# Sequence replacements in a minibinder against an archaeal FMN reductase-like protein

The target was an NADPH-dependent FMN reductase-like domain-containing protein from unclassified Candidatus Bathyarchaeota.

Target sequence: MKVLGVVGSPRKKSNTDILIDEVLQGSKAAGAEFDKIFLNDLKIKPCQAECSDYCKKIGYCKINDDMSPLYDKLFESDAIILGTPVYWYGPSAQLKTFIDRWYAFCHPKHVQKMKGKIFVLIAPLEETDKSAAQPLVNMIKKSLDYLDSKFHAKLIVSAGEKGEVKKNEQAMKEAYKIGMKLKL

Starting binder: GDEVFRIEDGNLEYNLSKPNYDPDVQNASIVFEVLLEVFEDLLEDFKEQLKEADPDSKEAKRLRRMIKQLKKAIKEAKKMIKEAEKEEEEEENN

Predicted complex (target, then binder):
């Protein structure tokens, strides 16, 4: 099993980054191979919407940037861990930009490569009321339904300070458990 | 390999002596606690599947074998948790 961690947080060592690492370690304990990408290190342009028929016909975007090699990484992965803080009830700009570029593979012959893939959402937020993440959860579910992918699990964690989640034993255990159960 | 457990051909394989964890973010007792929870979840799932299976089928035979193996693994994981808690108490008291 190949697992891809996608860090949507703008900051390294953030709660998002820490929780994704814990999921990936749990997956390794269950015999998975993993890779991790940190979106804020990458130069990914927003979808330009200028060539919708071209990219749907080819299955790749005309924009040659740091998104270009990520399409094959997505297709080759069995499980994808999406991590983002909750910014204004949605994903980070970094994660949303990445997701918008999925338009390039929405042609029926390419979207089949996404069918049955396992997705996990990791979303720390500052508020104690976790319902603030519900619009993000809904956006992800709708997107995965379109891809005929599996929304396998989510972990929504209240954590205000950078790195605070390391001291949240319950959240760290749940992240590790999610990783161990990806192929179950 | 390096995995802590694997299910293959109706057999559960596991290694509790060398857990694959990052010591910077976890201690040994927490790793065994998570593994125990995973084994308990699997046991309940296989018991439910067994209730629905034809008792004379190959699938029912595999499920019974895996249930027996999981019960043994759960007992061993509980033992590892006890030993890890003892070691932590001794270190705190020194």
């Amino acid at each position: 099993m190949k697992v891809l961690g996608v860090v949507g947080s703008p900051r390294k060592k953030s709660n998002t980054d820490i929780l994704i690492d814990e999921v990936l370690q749990g997956s390794k304990a269950a015999g998975a191979e993993f890779d991790k990408i940190f979106l804020n290190d990458l130069k990914i342009k927003p979808c330009q919407a200028e060539c919708s028929d071209y990219c749907k016909k080819i299955g790749y975007c005309k924009i040659n940037d740091d998104m270009s090699p990520l399409y094959d990484k997505l297709f080759e992965s069995d499980a994808i861990i999406l991590g983002t803080p909750v910014y204004w009830y949605g994903p980070s700009a970094q994660l949303k930009t990445f997701i918008d570029r999925w338009y390039a593979f929405c042609h029926p012959k390419h979207v089949q490569k996404m069918k049955g893939k396992i997705f996990v959402l990791i979303a720390p937020l500052e508020e104690t009321d976790k319902s603030a993440a519900q619009p993000l959860v809904n956006m992800i579910k709708k997107s995965l339904d379109y891809l005929d992918s599996k929304f396998h699990a989510k972990l929504i964690v209240s954590a205000g300070e950078k790195g605070e989640v390391k001291k949240n034993e319950q959240a760290m255990k749940e992240a590790y458990k999610i990783g161990m159960k990806l192929k179950l | 390999g390096d995995e802590v457990f694997r299910i293959e051909d109706g057999n559960l394989e596991y290694n509790l002596s060398k857990p694959n964890y990052d010591p910077d973010v976890q201690n040994a007792s927490i790793v065994f606690e998570v593994l125990l929870e995973v084994f308990e979840d699997l046991l309940e799932d296989f018991k439910e599947q067994l209730k629905e299976a034809d008792p004379d089928s190959k699938e029912a035979k595999r499920l019974r074998r895996m249930i027996k193996q999981l019960k043994k693994a759960i007992k061993e994981a509980k033992k590892m948790i006890k030993e890890a808690e003892k070691e932590e108490e001794e270190e705190e008291n020194n």

All structures and changes in binding described here were computed, and none was checked by measurement.

## Round 1: L to Q at position 35

L35, in the binder's first helix, had no assignable contacts because the starting design could not be placed reliably on the target. Its replacement with Q was predicted to be harmful. The placement remained uncertain, so contacts could not explain the drop, and L35 stayed.

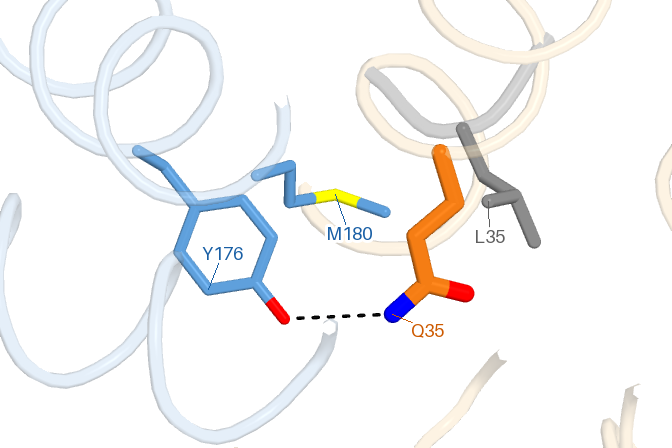
L to Q at position 35 near target Y176 and M180, with the old side chain gray, the new one orange and target residues blue. These views use one predicted model apiece and draw its polar contacts as dashes; some don't hold up in repeat predictions, and the text doesn't count them.

## Round 2: V to R at position 31

V31, in the same helix, also lacked reliable contacts when it was replaced with R. The modelled interface improved, and this became the best design so far. The binder now had a defined position, with R31 forming a salt bridge to target E22 and lying against target Q25 and Y176. Arginine probably anchored the helix by reaching an acidic partner that short, uncharged valine could not pair with.

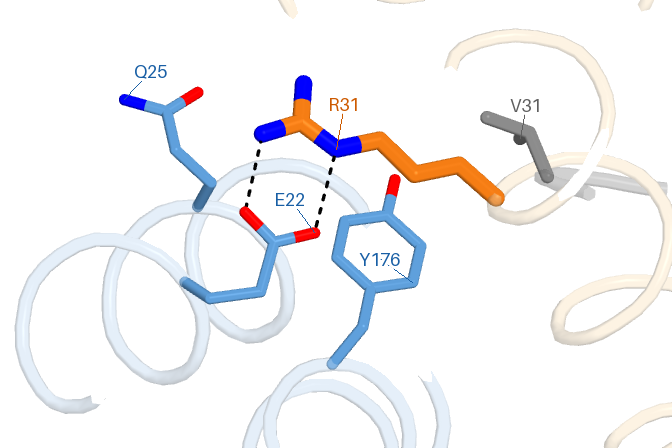
V to R at position 31, with target E22, Q25 and Y176.

## Round 3: R to W at position 31

Tryptophan replaced the R31 that had contacted target E22, Q25 and Y176. The variant scored far below the best design so far. Its placement became unreliable, suggesting that a large aromatic ring could not substitute for a flexible, positively charged side chain. R31 was kept.

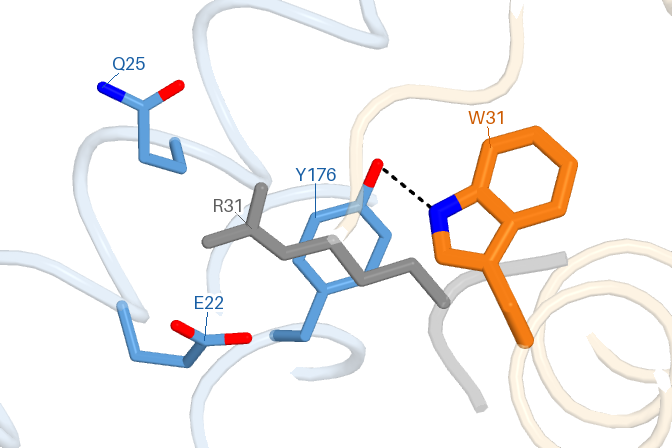
R to W at position 31, with target E22, Q25 and Y176.

## Round 4: E to D at position 3, I to V at position 30

Binder loop residue E3 had touched target G31, while I30 in the first helix had rested against target E169 and K173. Shortening both was expected to hurt, and neither replacement was kept.

D3 still touched G31, but V30 reached only K173. The design declined even though binder N20 gained hydrogen bonds to target Q25 and Y176, and binder R6 moved away from the like charge of target K183. Reduced packing at position 30 was a plausible cause, though neither replacement was tested alone.

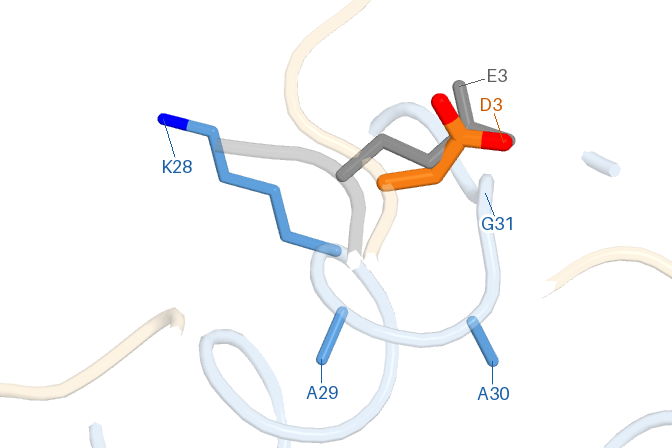
E to D at position 3, with target K28, A29, A30 and G31.

## Round 5: V to I at position 34

Binder V34 had sat against K173, Y176 and K177 on a target helix. The isoleucine version was inferior by the score and was dropped. I34 no longer touched K177, binder I30 lost target E169, and binder E33 lost its salt bridge to target K173. The extra methylene may have crowded a tight spot and shifted the helices.

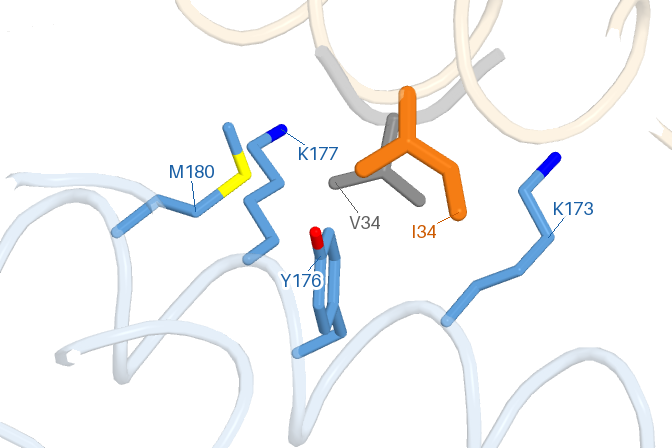
V to I at position 34, with target K173, Y176, K177 and M180.

## Round 6: N to L at position 27

N27, in the loop before the binder's first helix, had made no lasting contact with the target. Leucine there was predicted to be helpful and was carried forward. L27 only grazed target E22 and M172. Binder Y21 gained contact with target Q25, while binder D41 lost a salt bridge to target K177. A nonpolar side chain may have suited the neighbouring methionine, but such light contact explained little.

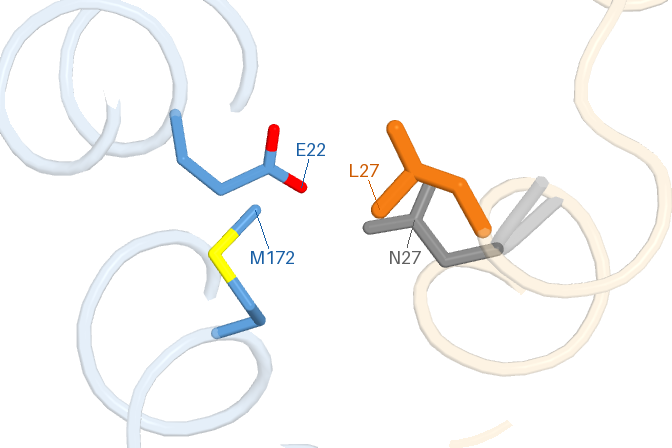
N to L at position 27, with target E22 and M172.

## Round 7: N to D at position 15, V to A at 34, A to T at 77, E to A at 91

Of these four binder residues, only V34 had touched the target, at K173, Y176 and K177. N15 lay in a loop, and A77 and E91 in the second helix. The combination scored above the best design so far, and all four replacements were kept.

A34 contacted Y176 and K177, and the other three stayed off the interface. Binder E37 gained contact with target K173, while Y21 lost target Q25. A smaller residue at 34 may have let the helices settle together, consistent with round 5, but its contribution was not isolated.

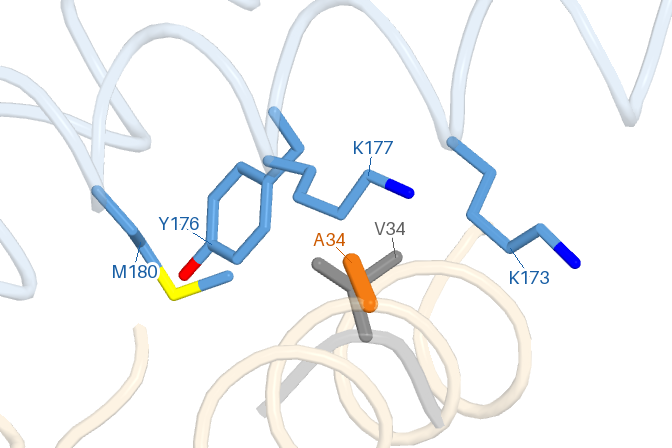
V to A at position 34, with target K173, Y176, K177 and M180.

## Round 8: Q to T at position 26

Binder loop residue Q26 had no persistent target partner. Threonine was predicted to be harmless, leaving the score about level, and was not adopted. T26 brushed target E22 and M172, apparently too lightly to matter in this design.

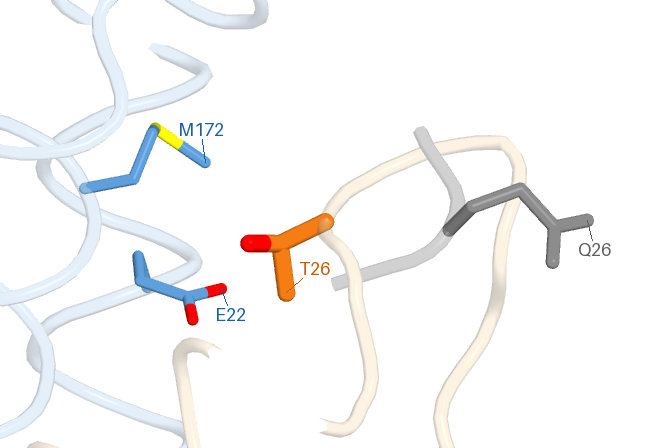
Q to T at position 26, with the old binder laid onto the new pose beside target E22 and M172.

## Round 9: P to L at position 19, N to T at position 20

In the binder's loop, P19 had lightly touched target Y176, and N20 had just reached target Q25. With both replaced, the modelled interface improved, and the pair was retained. L19 still only skimmed Y176 and T20 had no regular contact, but binder Q26 gained a hydrogen bond to target E22. Removing proline's backbone constraint may have let the loop rearrange, although the two effects could not be separated.

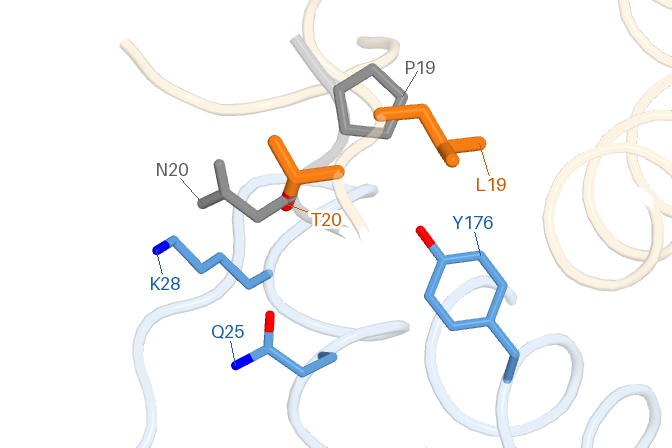
P to L at position 19 and N to T at position 20, with target Q25, K28 and Y176.

## Round 10: Q to T at position 26

The replacement from round 8 was now applied to a Q26 that hydrogen-bonded to target E22. The resulting design was superior by the score and became the best design so far.

T26 made only glancing contact with target E22 and M172. However, the backbone of binder D24 gained a hydrogen bond to target K166, and I30 reached target M172, while E33 lost its salt bridge to target K173. The benefit was probably indirect and dependent on the remodelled loop, since the same replacement had been neutral earlier.

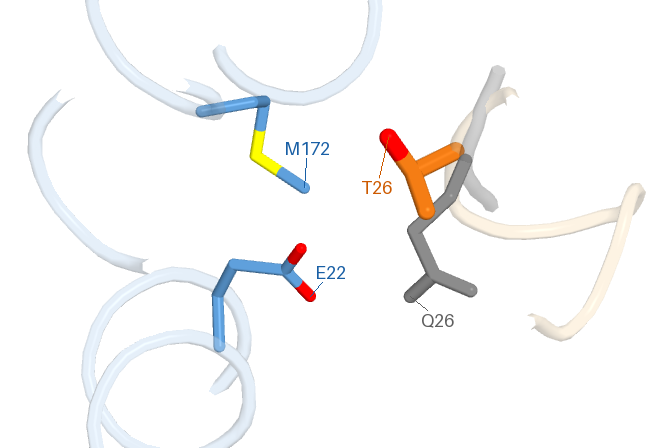
Q to T at position 26, with target E22 and M172.

## Round 11: R to P at position 31, L to I at 35, E to D at 37, L to M at 42

All four residues lay in the binder's first helix. R31 had contacted target E22 and Y176, L35 target M180, and L42 target L184, while E37 had formed salt bridges to target K173 and K177. The set was predicted to be very harmful and was discarded.

I35 and D37 preserved their contacts, but P31 lost the E22 salt bridge and M42 left L184. Binder E3 and F5 also lost contacts with target A29 to G31, and new contacts from T20 and L27 did not compensate. Proline was a likely contributor because it both removes the charge and tends to distort helices, though it was not tested alone.

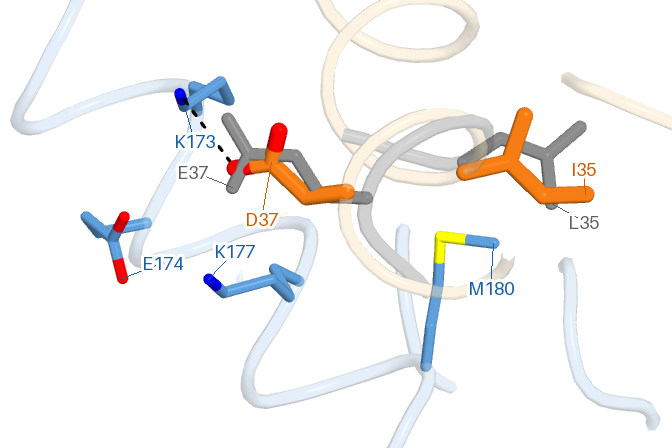
E to D at position 37 and L to I at position 35, with target K173, E174, K177 and M180.

## Round 12: I to V at position 81

I81, in the binder's second helix, had been clear of the target. Valine was expected neither to help nor to hurt appreciably, so I81 stayed. V81 was also off the interface. A few contacts shifted elsewhere, including a restored salt bridge from binder E33 to target K173, without a net benefit.

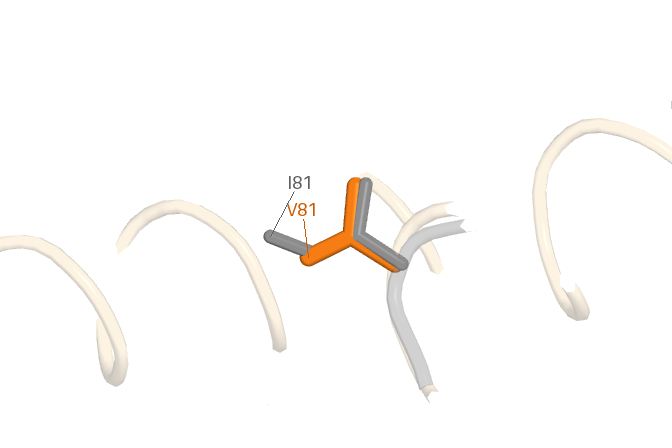
I to V at position 81, with no target residue close enough to be drawn.

## Round 13: D to E at position 2, S to A at 29, A to L at 34, L to M at 35

Binder D2, in a loop, and S29, in the first helix, had lacked stable target contacts. A34 had fitted against target K173, Y176 and K177, and L35 against target M180. The modelled interface deteriorated sharply, and none of the four replacements was kept.

Binder E2 grazed target K28 and A29, position 29 stayed free, and M35 retained M180. L34 lost K177, binder I30 lost target E169 and M172, and D24 lost its hydrogen bond to target K166. Binder G1 and F5 gained backbone hydrogen bonds. The losses resembled round 5, suggesting crowding at 34 without isolating it.

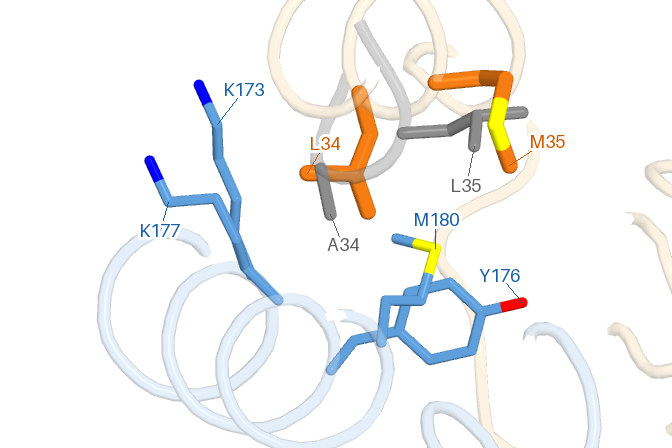
A to L at position 34 and L to M at position 35, with target K173, Y176, K177 and M180.

## Round 14: R to A at position 31

Alanine alone replaced R31, which had paired with target E22 and leaned on target Y176. This was expected to hurt badly, and arginine remained. Binder A31 still touched Y176 but could not form the salt bridge. Despite a few new loop contacts, binder F5 lost target A29 and M180, and E3 lost target G31. The charge pair therefore seemed to help position the wider interface.

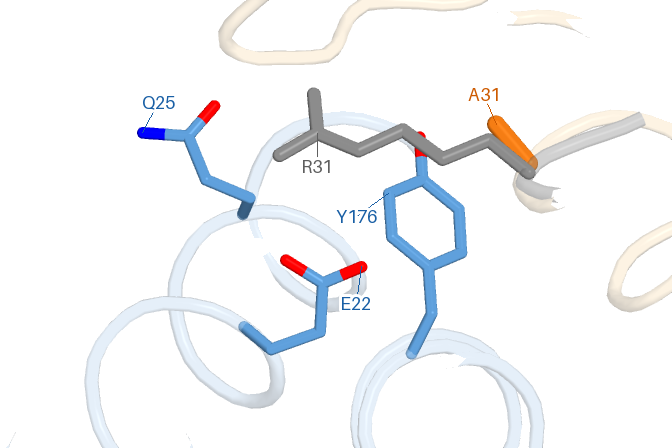
R to A at position 31, with target E22, Q25 and Y176.

## Round 15: T to Y at position 26, R to L at 31, A to I at 34, E to Y at 37

Binder T26 had brushed target E22 and M172, and R31 had held E22 and Y176. A34 had touched target K173, Y176 and K177, and E37 had paired with both of those lysines. The variant was far inferior by the score and was set aside. It could no longer be docked with confidence. Lost salt bridges and added bulk at 34 were plausible causes, but their shares were unknown.

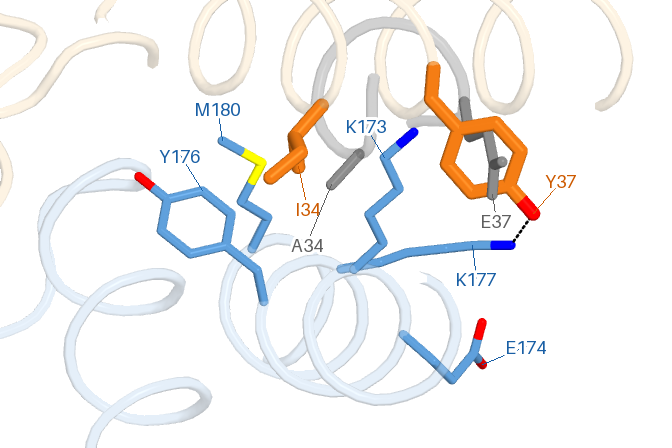
A to I at position 34 and E to Y at position 37, with target K173, E174, Y176, K177 and M180.

## Round 16: F to I at position 5, N to G at 11, I to D at 30, R to A at 31

F5, in the binder's first strand, had made a backbone hydrogen bond to target A29 and touched target A30 and M180. N11, in the second strand, had no regular partner. I30 had lain against target E169, M172 and K173, and R31 against E22 and Y176. This design scored far below the best design so far and was dropped.

No dependable binding arrangement emerged. Alanine at 31 had already been damaging alone, and an aspartate near target E169 may have added repulsion.

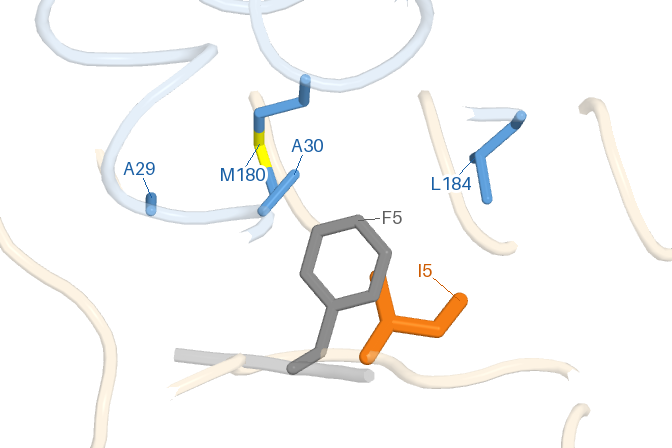
F to I at position 5, with target A29, A30, M180 and L184.

## The final design and what the target wants

The best design overall came from round 10. It scored far above the start and had a confidently predicted interface. Its changed residues were D15, L19, T20, T26, L27, R31, A34, T77 and A91.

Final binder: GDEVFRIEDGNLEYDLSKLTYDPDVTLASIRFEALLEVFEDLLEDFKEQLKEADPDSKEAKRLRRMIKQLKKAIKETKKMIKEAEKEEEEAENN

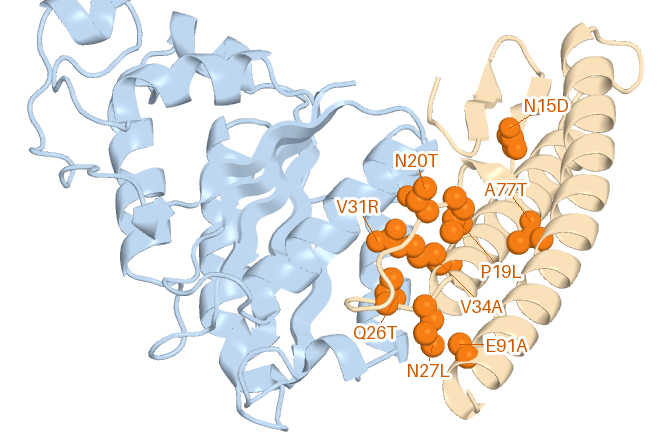
The whole final complex, with the target pale blue, the binder pale orange and side chains that differ from the start as orange spheres.

The predictions most clearly favored arginine at binder position 31, paired with target E22 and resting on Y176. They also favored a small residue at 34 and a nonpolar one at 30 that could reach target E169, M172 and K173.

Further along the modelled helix, binder L35, V38 and L42 supplied hydrophobic contact with target M180, K181 and L184, while acidic E37 and D41 paired with target K173, K177 and K181. At the edges, binder V4 and F5 made backbone hydrogen bonds to target A29, and D24 made one to target K166. These preferences rested mainly on contacts rather than isolated replacements. In the loop, leucine was favored at 27, and threonine at 26 only after positions 19 and 20 had changed.

Above all, the predictions favored keeping the positive charge at 31 and avoiding side chains larger than valine at 34.